# Tuning an antibody Fv against a plasmid stabilization system protein

The target was a plasmid stabilization system protein from Alphaproteobacteria.

Target sequence (residues cited without a prefix): MTRPWRLTRQAEESLTEIALWTYETFGPAQAEAYEAELLDCCERIAAGEAVTQGCDVLVPGAEGLRFARAGGHHVVFVEREGAVVVVDVVHQRMDLARRVRELGH

Starting Fv (heavy chain H: and light chain L:, each numbered sequentially): VH: QVQLVQSGAEVKKPGASVKVSCKASGYTFTKYTMHWVRQAPGQGLEWMGTILSKDGEIKYNEKFKGKATMTSDTSASTAYMELSSLRSDDTAVYYCARAVGPAYLVFPYWGQGTTVTVSS VL: DIVMTQSPSTLSASVGDRVTITCKASQSIDKELAWYQQKPGKAPKLLISDASILVSGVPSRFSGSGSGTEFTLTISSLQPDDFATYFCQQFYSDTATFGQGTKLEIK

All structures and effects on binding described here were computed, and none was tested by experiment.

## CDR-H3 and the light-chain surface around F26

When H:P102Y was introduced into the starting design, the predicted verdict was impaired binding. The CDR-H3 proline had rested against target M94, whereas the tyrosine variant could not be placed reliably on the target. Proline is compact and restricts the backbone, so the mutation may have disturbed either the local fit or the shape of the loop.

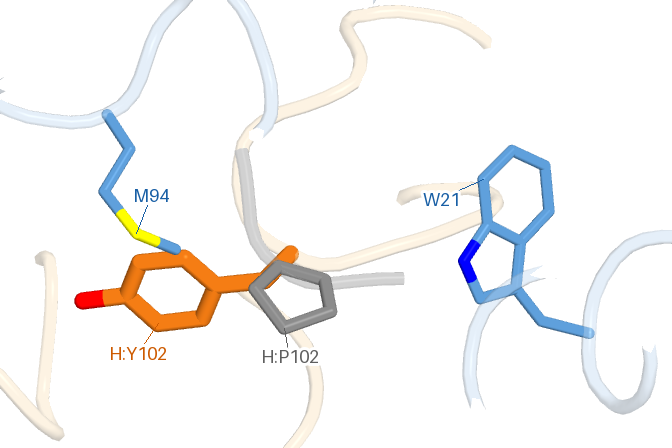
H:P102Y near W21 and M94, with the old side chain in gray, the new one in orange and target residues in blue. Throughout, dashed lines are the polar contacts of just the one model drawn; a bond that most other predictions lack is treated as absent in the text.

Predicted affinity for the variant combining H:Y104W and L:S49Y fell sharply. H:Y104 in CDR-H3 had only grazed F26 and H91, while the framework residue L:S49 had sat against F26. With both side chains enlarged, no dependable binding mode emerged. Crowding around F26 was a plausible cause, but neither mutation could be blamed individually.

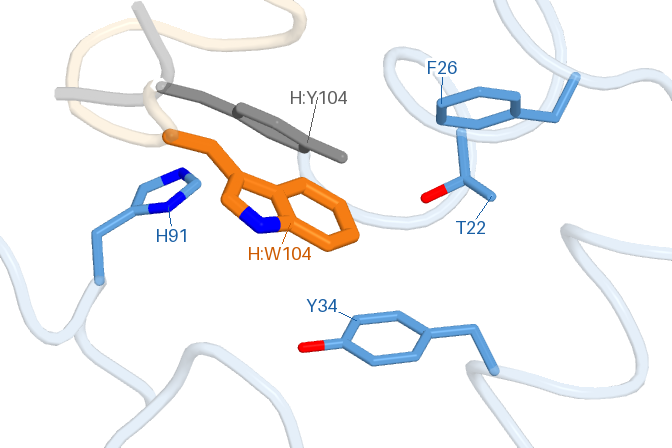
H:Y104W with target T22, F26, Y34 and H91.

As for L:V55G, the binder ended up binding worse in the model. This CDR-L2 valine had lain against T25 and F26, and the glycine variant's position on the target was uncertain. Glycine offers no side chain to cover an aromatic ring and also loosens the backbone, either of which could have contributed.

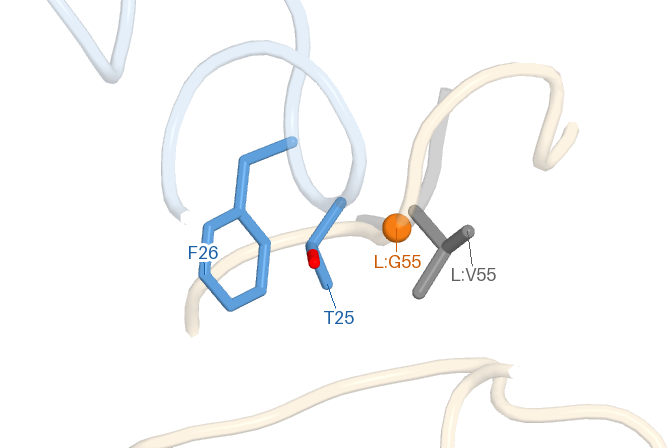
L:V55G beside target T25 and F26.

L:S56T with L:Y92W, compared with the running best, was predicted to preserve affinity. In CDR-L2, threonine kept the serine's backbone-to-backbone hydrogen bond with T25 and exchanged packing against F26 for hydrogen bonds to the backbone of T25 and G27. In CDR-L3, tryptophan only brushed R93, with which the tyrosine had formed a backbone hydrogen bond. Gains and losses may have canceled, and the pair was not kept.

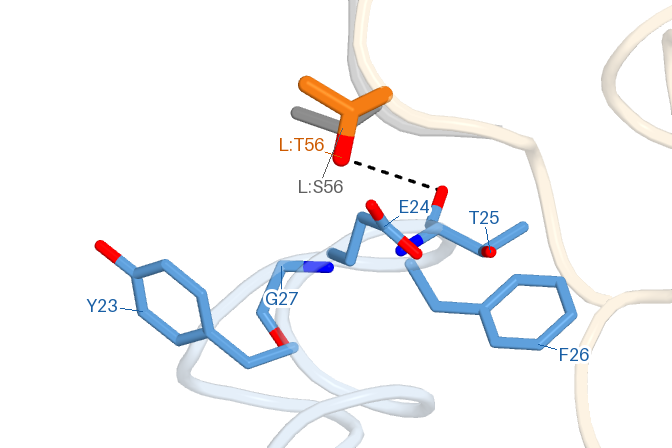
L:S56T along the target stretch from Y23 to G27.

In comparison to the running best, the binder carrying H:D55Q and L:I53Q showed a loss of computed affinity. H:D55 in CDR-H2 had made no lasting contact, but L:I53 in CDR-L2 had leaned on F26 and Q30. The new complex was too uncertain to inspect. A polar amide may have suited F26 less well than isoleucine did, although the two mutations were not separated.

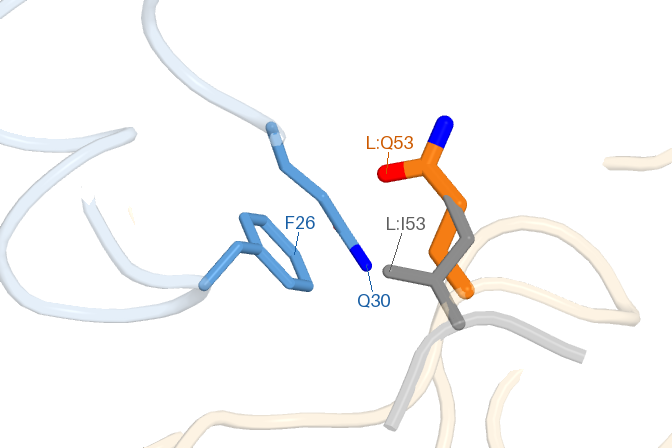
L:I53Q next to target F26 and Q30.

When L:S49T was introduced alone, the prediction was a severe impairment. The serine had contacted F26, and with threonine the antibody found no convincing placement. Threonine retains the hydroxyl and adds only a methyl group, so this framework position appeared to have very little spare room, in keeping with the earlier variant containing L:S49Y.

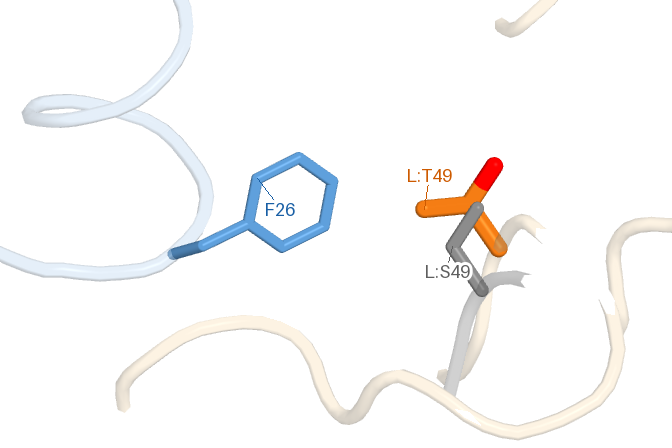
L:S49T beside target F26.

## CDR-H2, CDR-L2 and neighboring loops

Predicted affinity for the variant with H:L52Y and L:L54W went up. In CDR-H2, the leucine had lacked a steady partner, whereas tyrosine just reached target R98. In CDR-L2, tryptophan skimmed F26 as lightly as leucine had. Elsewhere, H:V100 gained packing against F26 and H:Y104 against H91, so the benefit may have come partly from a resettling of CDR-H3. Both mutations were carried forward in the new running best.

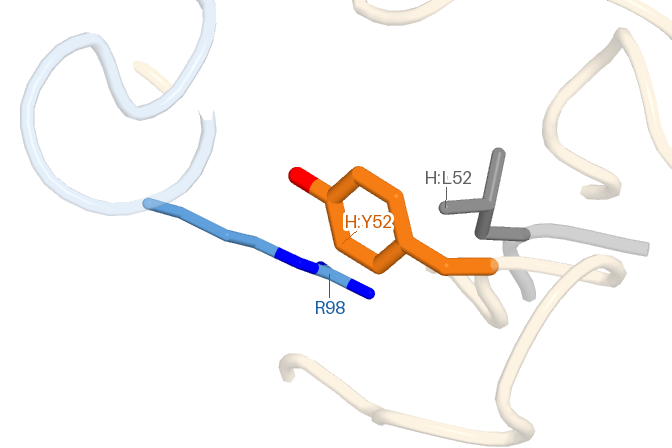
H:L52Y near target R98.

With L:E32Y, the binder was expected to bind far worse. This CDR-L1 glutamate had hydrogen-bonded to Q92 in the running best, and in the starting design it had also formed a salt bridge with R93. The tyrosine variant gave no trustworthy complex. A large neutral ring was probably a poor substitute for a carboxylate beside these polar and basic residues.

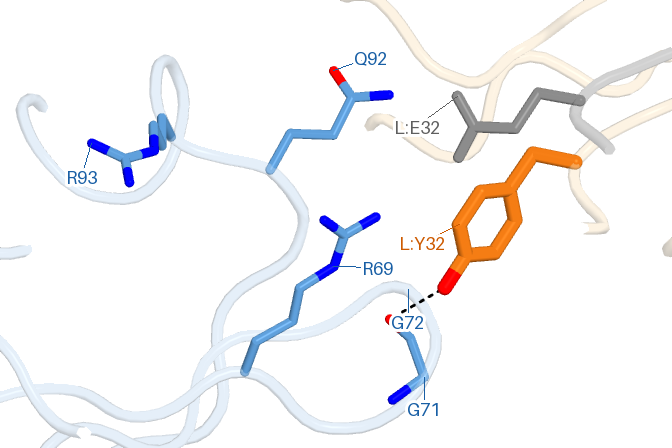
L:E32Y among target R69, G71, G72, Q92 and R93.

H:D55Y together with H:A103S was predicted to reduce affinity relative to the running best. H:D55 had by now formed a salt bridge with target R98, which tyrosine replaced with packing against E102. In CDR-H3, serine turned alanine's faint contacts with H91 and R93 into closer packing and added a backbone hydrogen bond to H91. Meanwhile, H:V100 and L:S56 lost their hold on F26. The losses apparently outweighed the gains, with each mutation's share unknown.

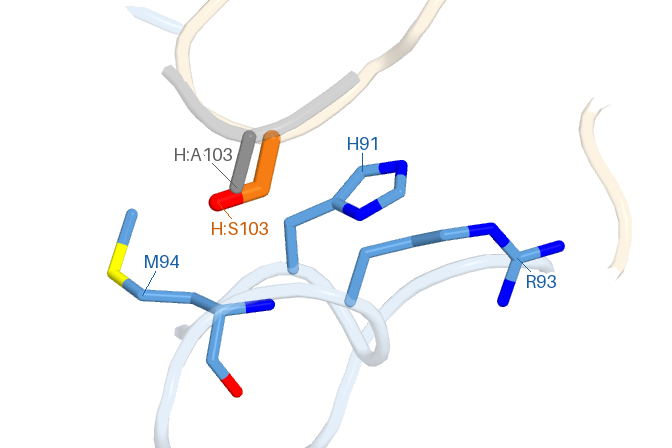
H:A103S with target H91, R93 and M94.

Against the running best, the binder carrying L:V55A showed a loss of modeled affinity. Alanine scarcely reached T25 and F26, which valine had covered, and packing also disappeared between L:S56 and F26 and between H:Y109 and E24. Together with the glycine variant, this suggested that the position needed enough hydrophobic bulk to span the gap to the target.

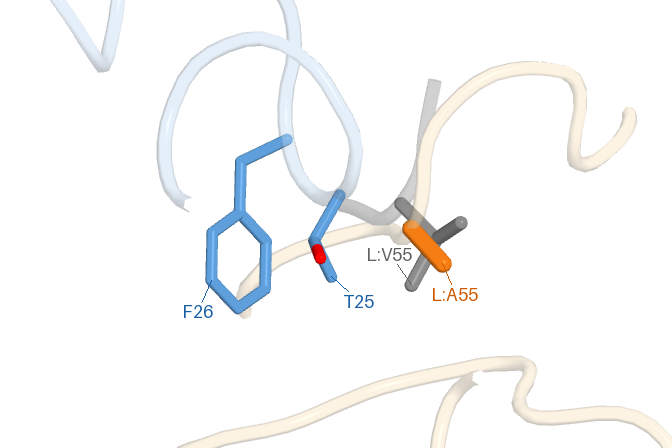
L:V55A beside target T25 and F26.

When L:W54Q was introduced, the computed verdict was essentially no change. Glutamine, like tryptophan, made only glancing contact with F26, although H:V100 lost its packing against that ring. The tryptophan thus seemed dispensable, which pointed indirectly to H:L52Y as the more useful half of the earlier pair. The running best retained L:W54.

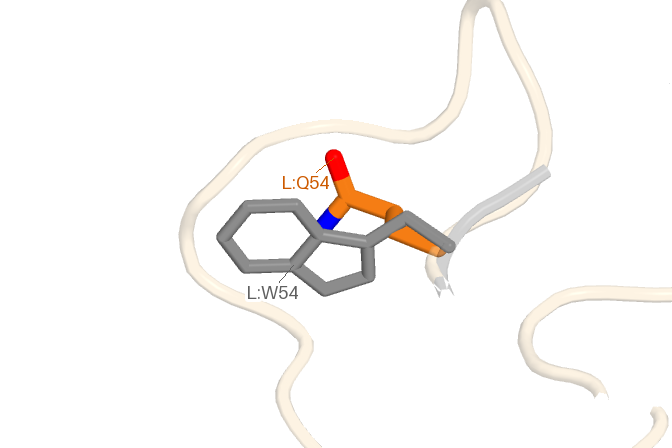
L:W54Q, with no target residue close enough to be drawn.

## The heavy-chain loops and their light-chain flank

Predicted affinity for the H:V100Y variant went down. Tyrosine kept the CDR-H3 valine's contacts with W21 and F26, while H:Y32 gained a hydrogen bond to W21 and H:Y104 engaged H73. Target E24, however, lost its salt bridge with H:R98 and its packing with H:Y109. The larger ring may have shifted the loop, but this mixed exchange did not clearly explain the decline.

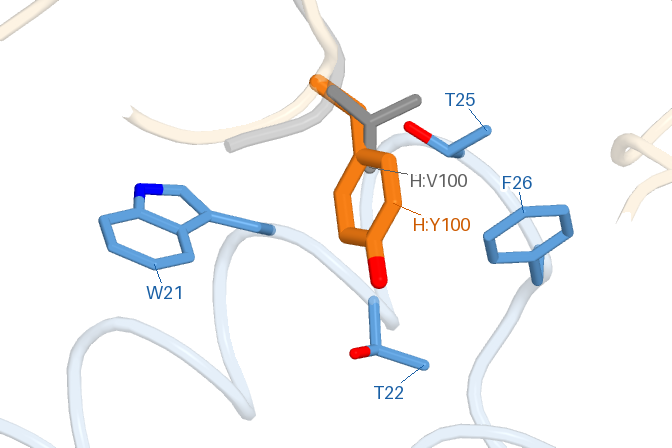
H:V100Y among target W21, T22, T25 and F26.

As for H:K31N combined with H:V100F, the binder ended up with much weaker predicted binding. H:K31 in CDR-H1 had lain against E17 and formed a salt bridge with it, and H:V100 had contacted W21 and F26. The variant could not be positioned with confidence. Removing the charge and again placing a ring at H:100 could both have been costly.

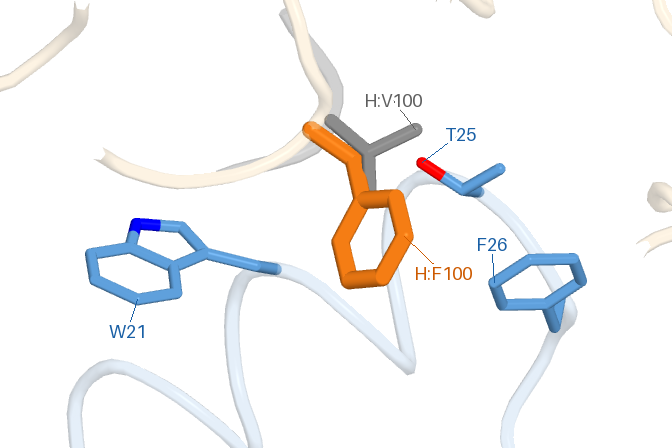
H:V100F with target W21, T25 and F26.

L:S56N with L:F91Y, compared with the running best, was predicted to leave affinity about the same. Asparagine preserved both the backbone hydrogen bond with T25 and the contact with F26. A bond between backbones needs no particular side chain, which may explain why both threonine and asparagine were tolerated here. In CDR-L3, tyrosine gave up only the phenylalanine's marginal contact with R93. Neither mutation was adopted.

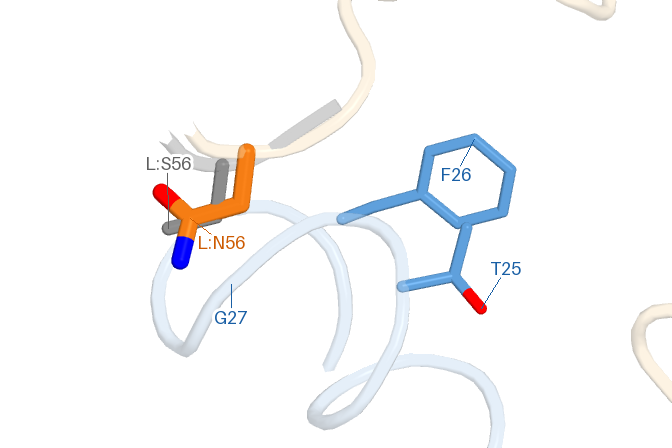
L:S56N alongside target T25, F26 and G27.

In comparison to the running best, the binder carrying H:E57F showed lower computed affinity. The CDR-H2 glutamate had rested against target R98 and paired with its charge. Phenylalanine hardly met the arginine, and L:S56 also lost its packing with F26. Aromatic rings can stack on arginine, but here the salt bridge appeared to be worth more.

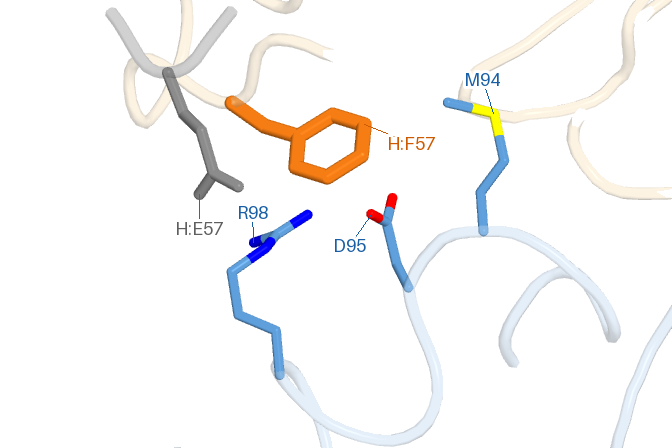
H:E57F near target M94, D95 and R98.

## The surface around W21

When H:G101Y was introduced, the predicted verdict was improved binding. The CDR-H3 glycine had merely brushed W21. Tyrosine nestled among I18, W21, T22, H73 and H91 and hydrogen-bonded to T22, apparently filling a hollow that glycine had left empty. H:V100 and H:Y104 gave up packing against W21, while H:Y32 gained a hydrogen bond to it and H:Y104 met G72. This variant became the running best.

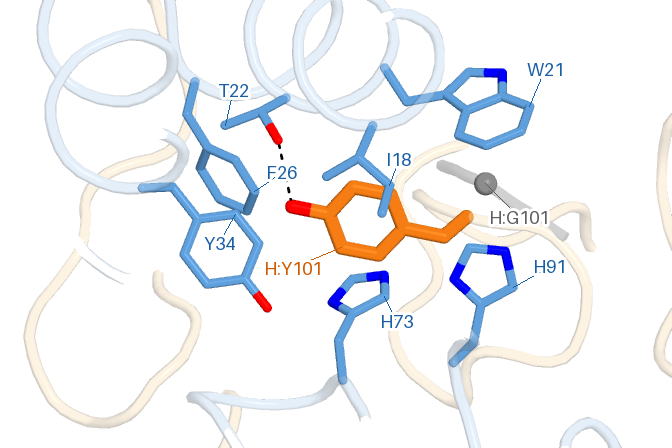
H:G101Y with target I18, W21, T22, F26, Y34, H73 and H91.

Predicted affinity for the H:Y32F variant rose. Removing the hydroxyl from this CDR-H1 residue ended its hydrogen bond to W21 but preserved the ring packing. H:R98 and H:Y109 also lost their interactions with E24, so the contacts did not account for the gain. One possibility was that the hydroxyl had cost more to strip of water than its bond repaid. The mutation was carried forward.

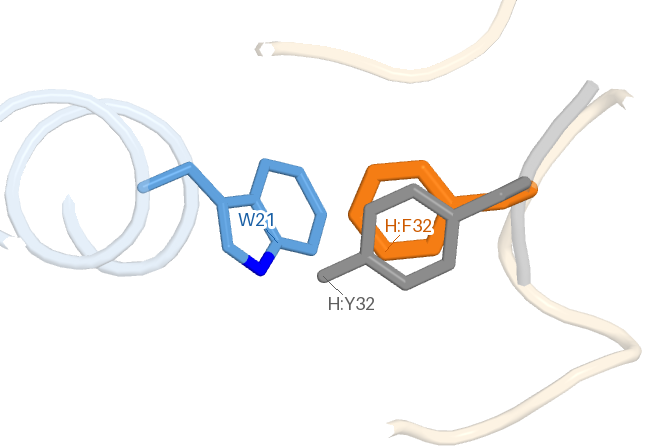
H:Y32F beside target W21.

With H:Y101F and L:I53D, the binder ended up binding far worse in the model, and no reliable complex was obtained. Phenylalanine lacked the hydroxyl of the tyrosine that had bonded to T22, while aspartate put a charge where isoleucine had met F26 and Q30. The result echoed the earlier variant with a polar residue at L:53, but it could not establish how much the hydroxyl mattered by itself.

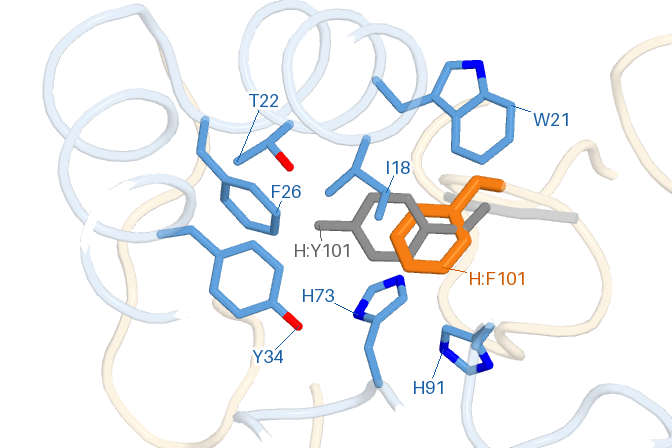
H:Y101F with target I18, W21, T22, F26, Y34, H73 and H91.

## The interface as a whole

The best design overall carried H:Y32F, H:L52Y, H:G101Y and L:L54W. It was predicted to bind far better than the starting design, and its interface was modeled with confidence.

Final sequence: VH: QVQLVQSGAEVKKPGASVKVSCKASGYTFTKFTMHWVRQAPGQGLEWMGTIYSKDGEIKYNEKFKGKATMTSDTSASTAYMELSSLRSDDTAVYYCARAVYPAYLVFPYWGQGTTVTVSS VL: DIVMTQSPSTLSASVGDRVTITCKASQSIDKELAWYQQKPGKAPKLLISDASIWVSGVPSRFSGSGSGTEFTLTISSLQPDDFATYFCQQFYSDTATFGQGTKLEIK

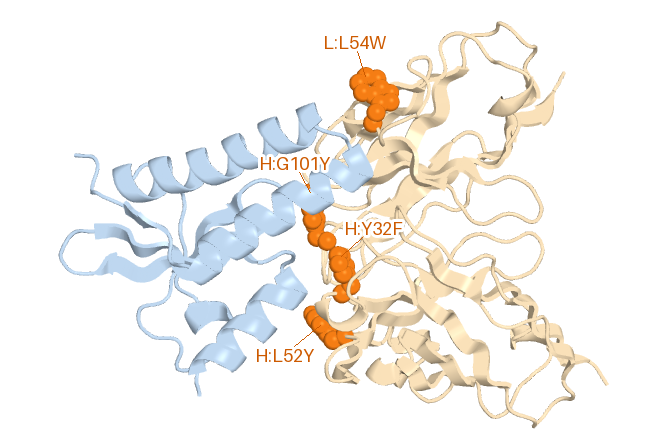
The whole final complex, with the target in pale blue, the binder in pale orange and the side chains that differ from the start as orange spheres.

The predictions favored a binder that fitted closely around the target's aromatic W21 and F26. On the W21 side, that meant a tyrosine at H:101 reaching toward T22, H73 and H91, phenylalanine at H:32, and compact residues at H:100 and H:102. On the F26 side, it meant a small serine at L:49 and branched hydrophobic side chains at L:53 and L:55. L:54 and L:56 were more permissive, with L:56 holding T25 through its backbone.

Around this core, the models favored complementary charges: lysine at H:31 facing E17, acidic residues at H:55 and H:57 facing target R98, and glutamate at L:32, which paired with R69 in the final complex. There H:E57 also reached R101, and H:Y52 lay against target R98. The predictions argued against replacing those acidic residues with aromatic rings, enlarging L:49, H:100 or H:102, and shrinking L:55. Evidence from paired mutations alone supported keeping the charges at H:31 and H:55 and avoiding polar residues at L:53. Added bulk was favored where a side chain had made little contact and seemed to have room to grow.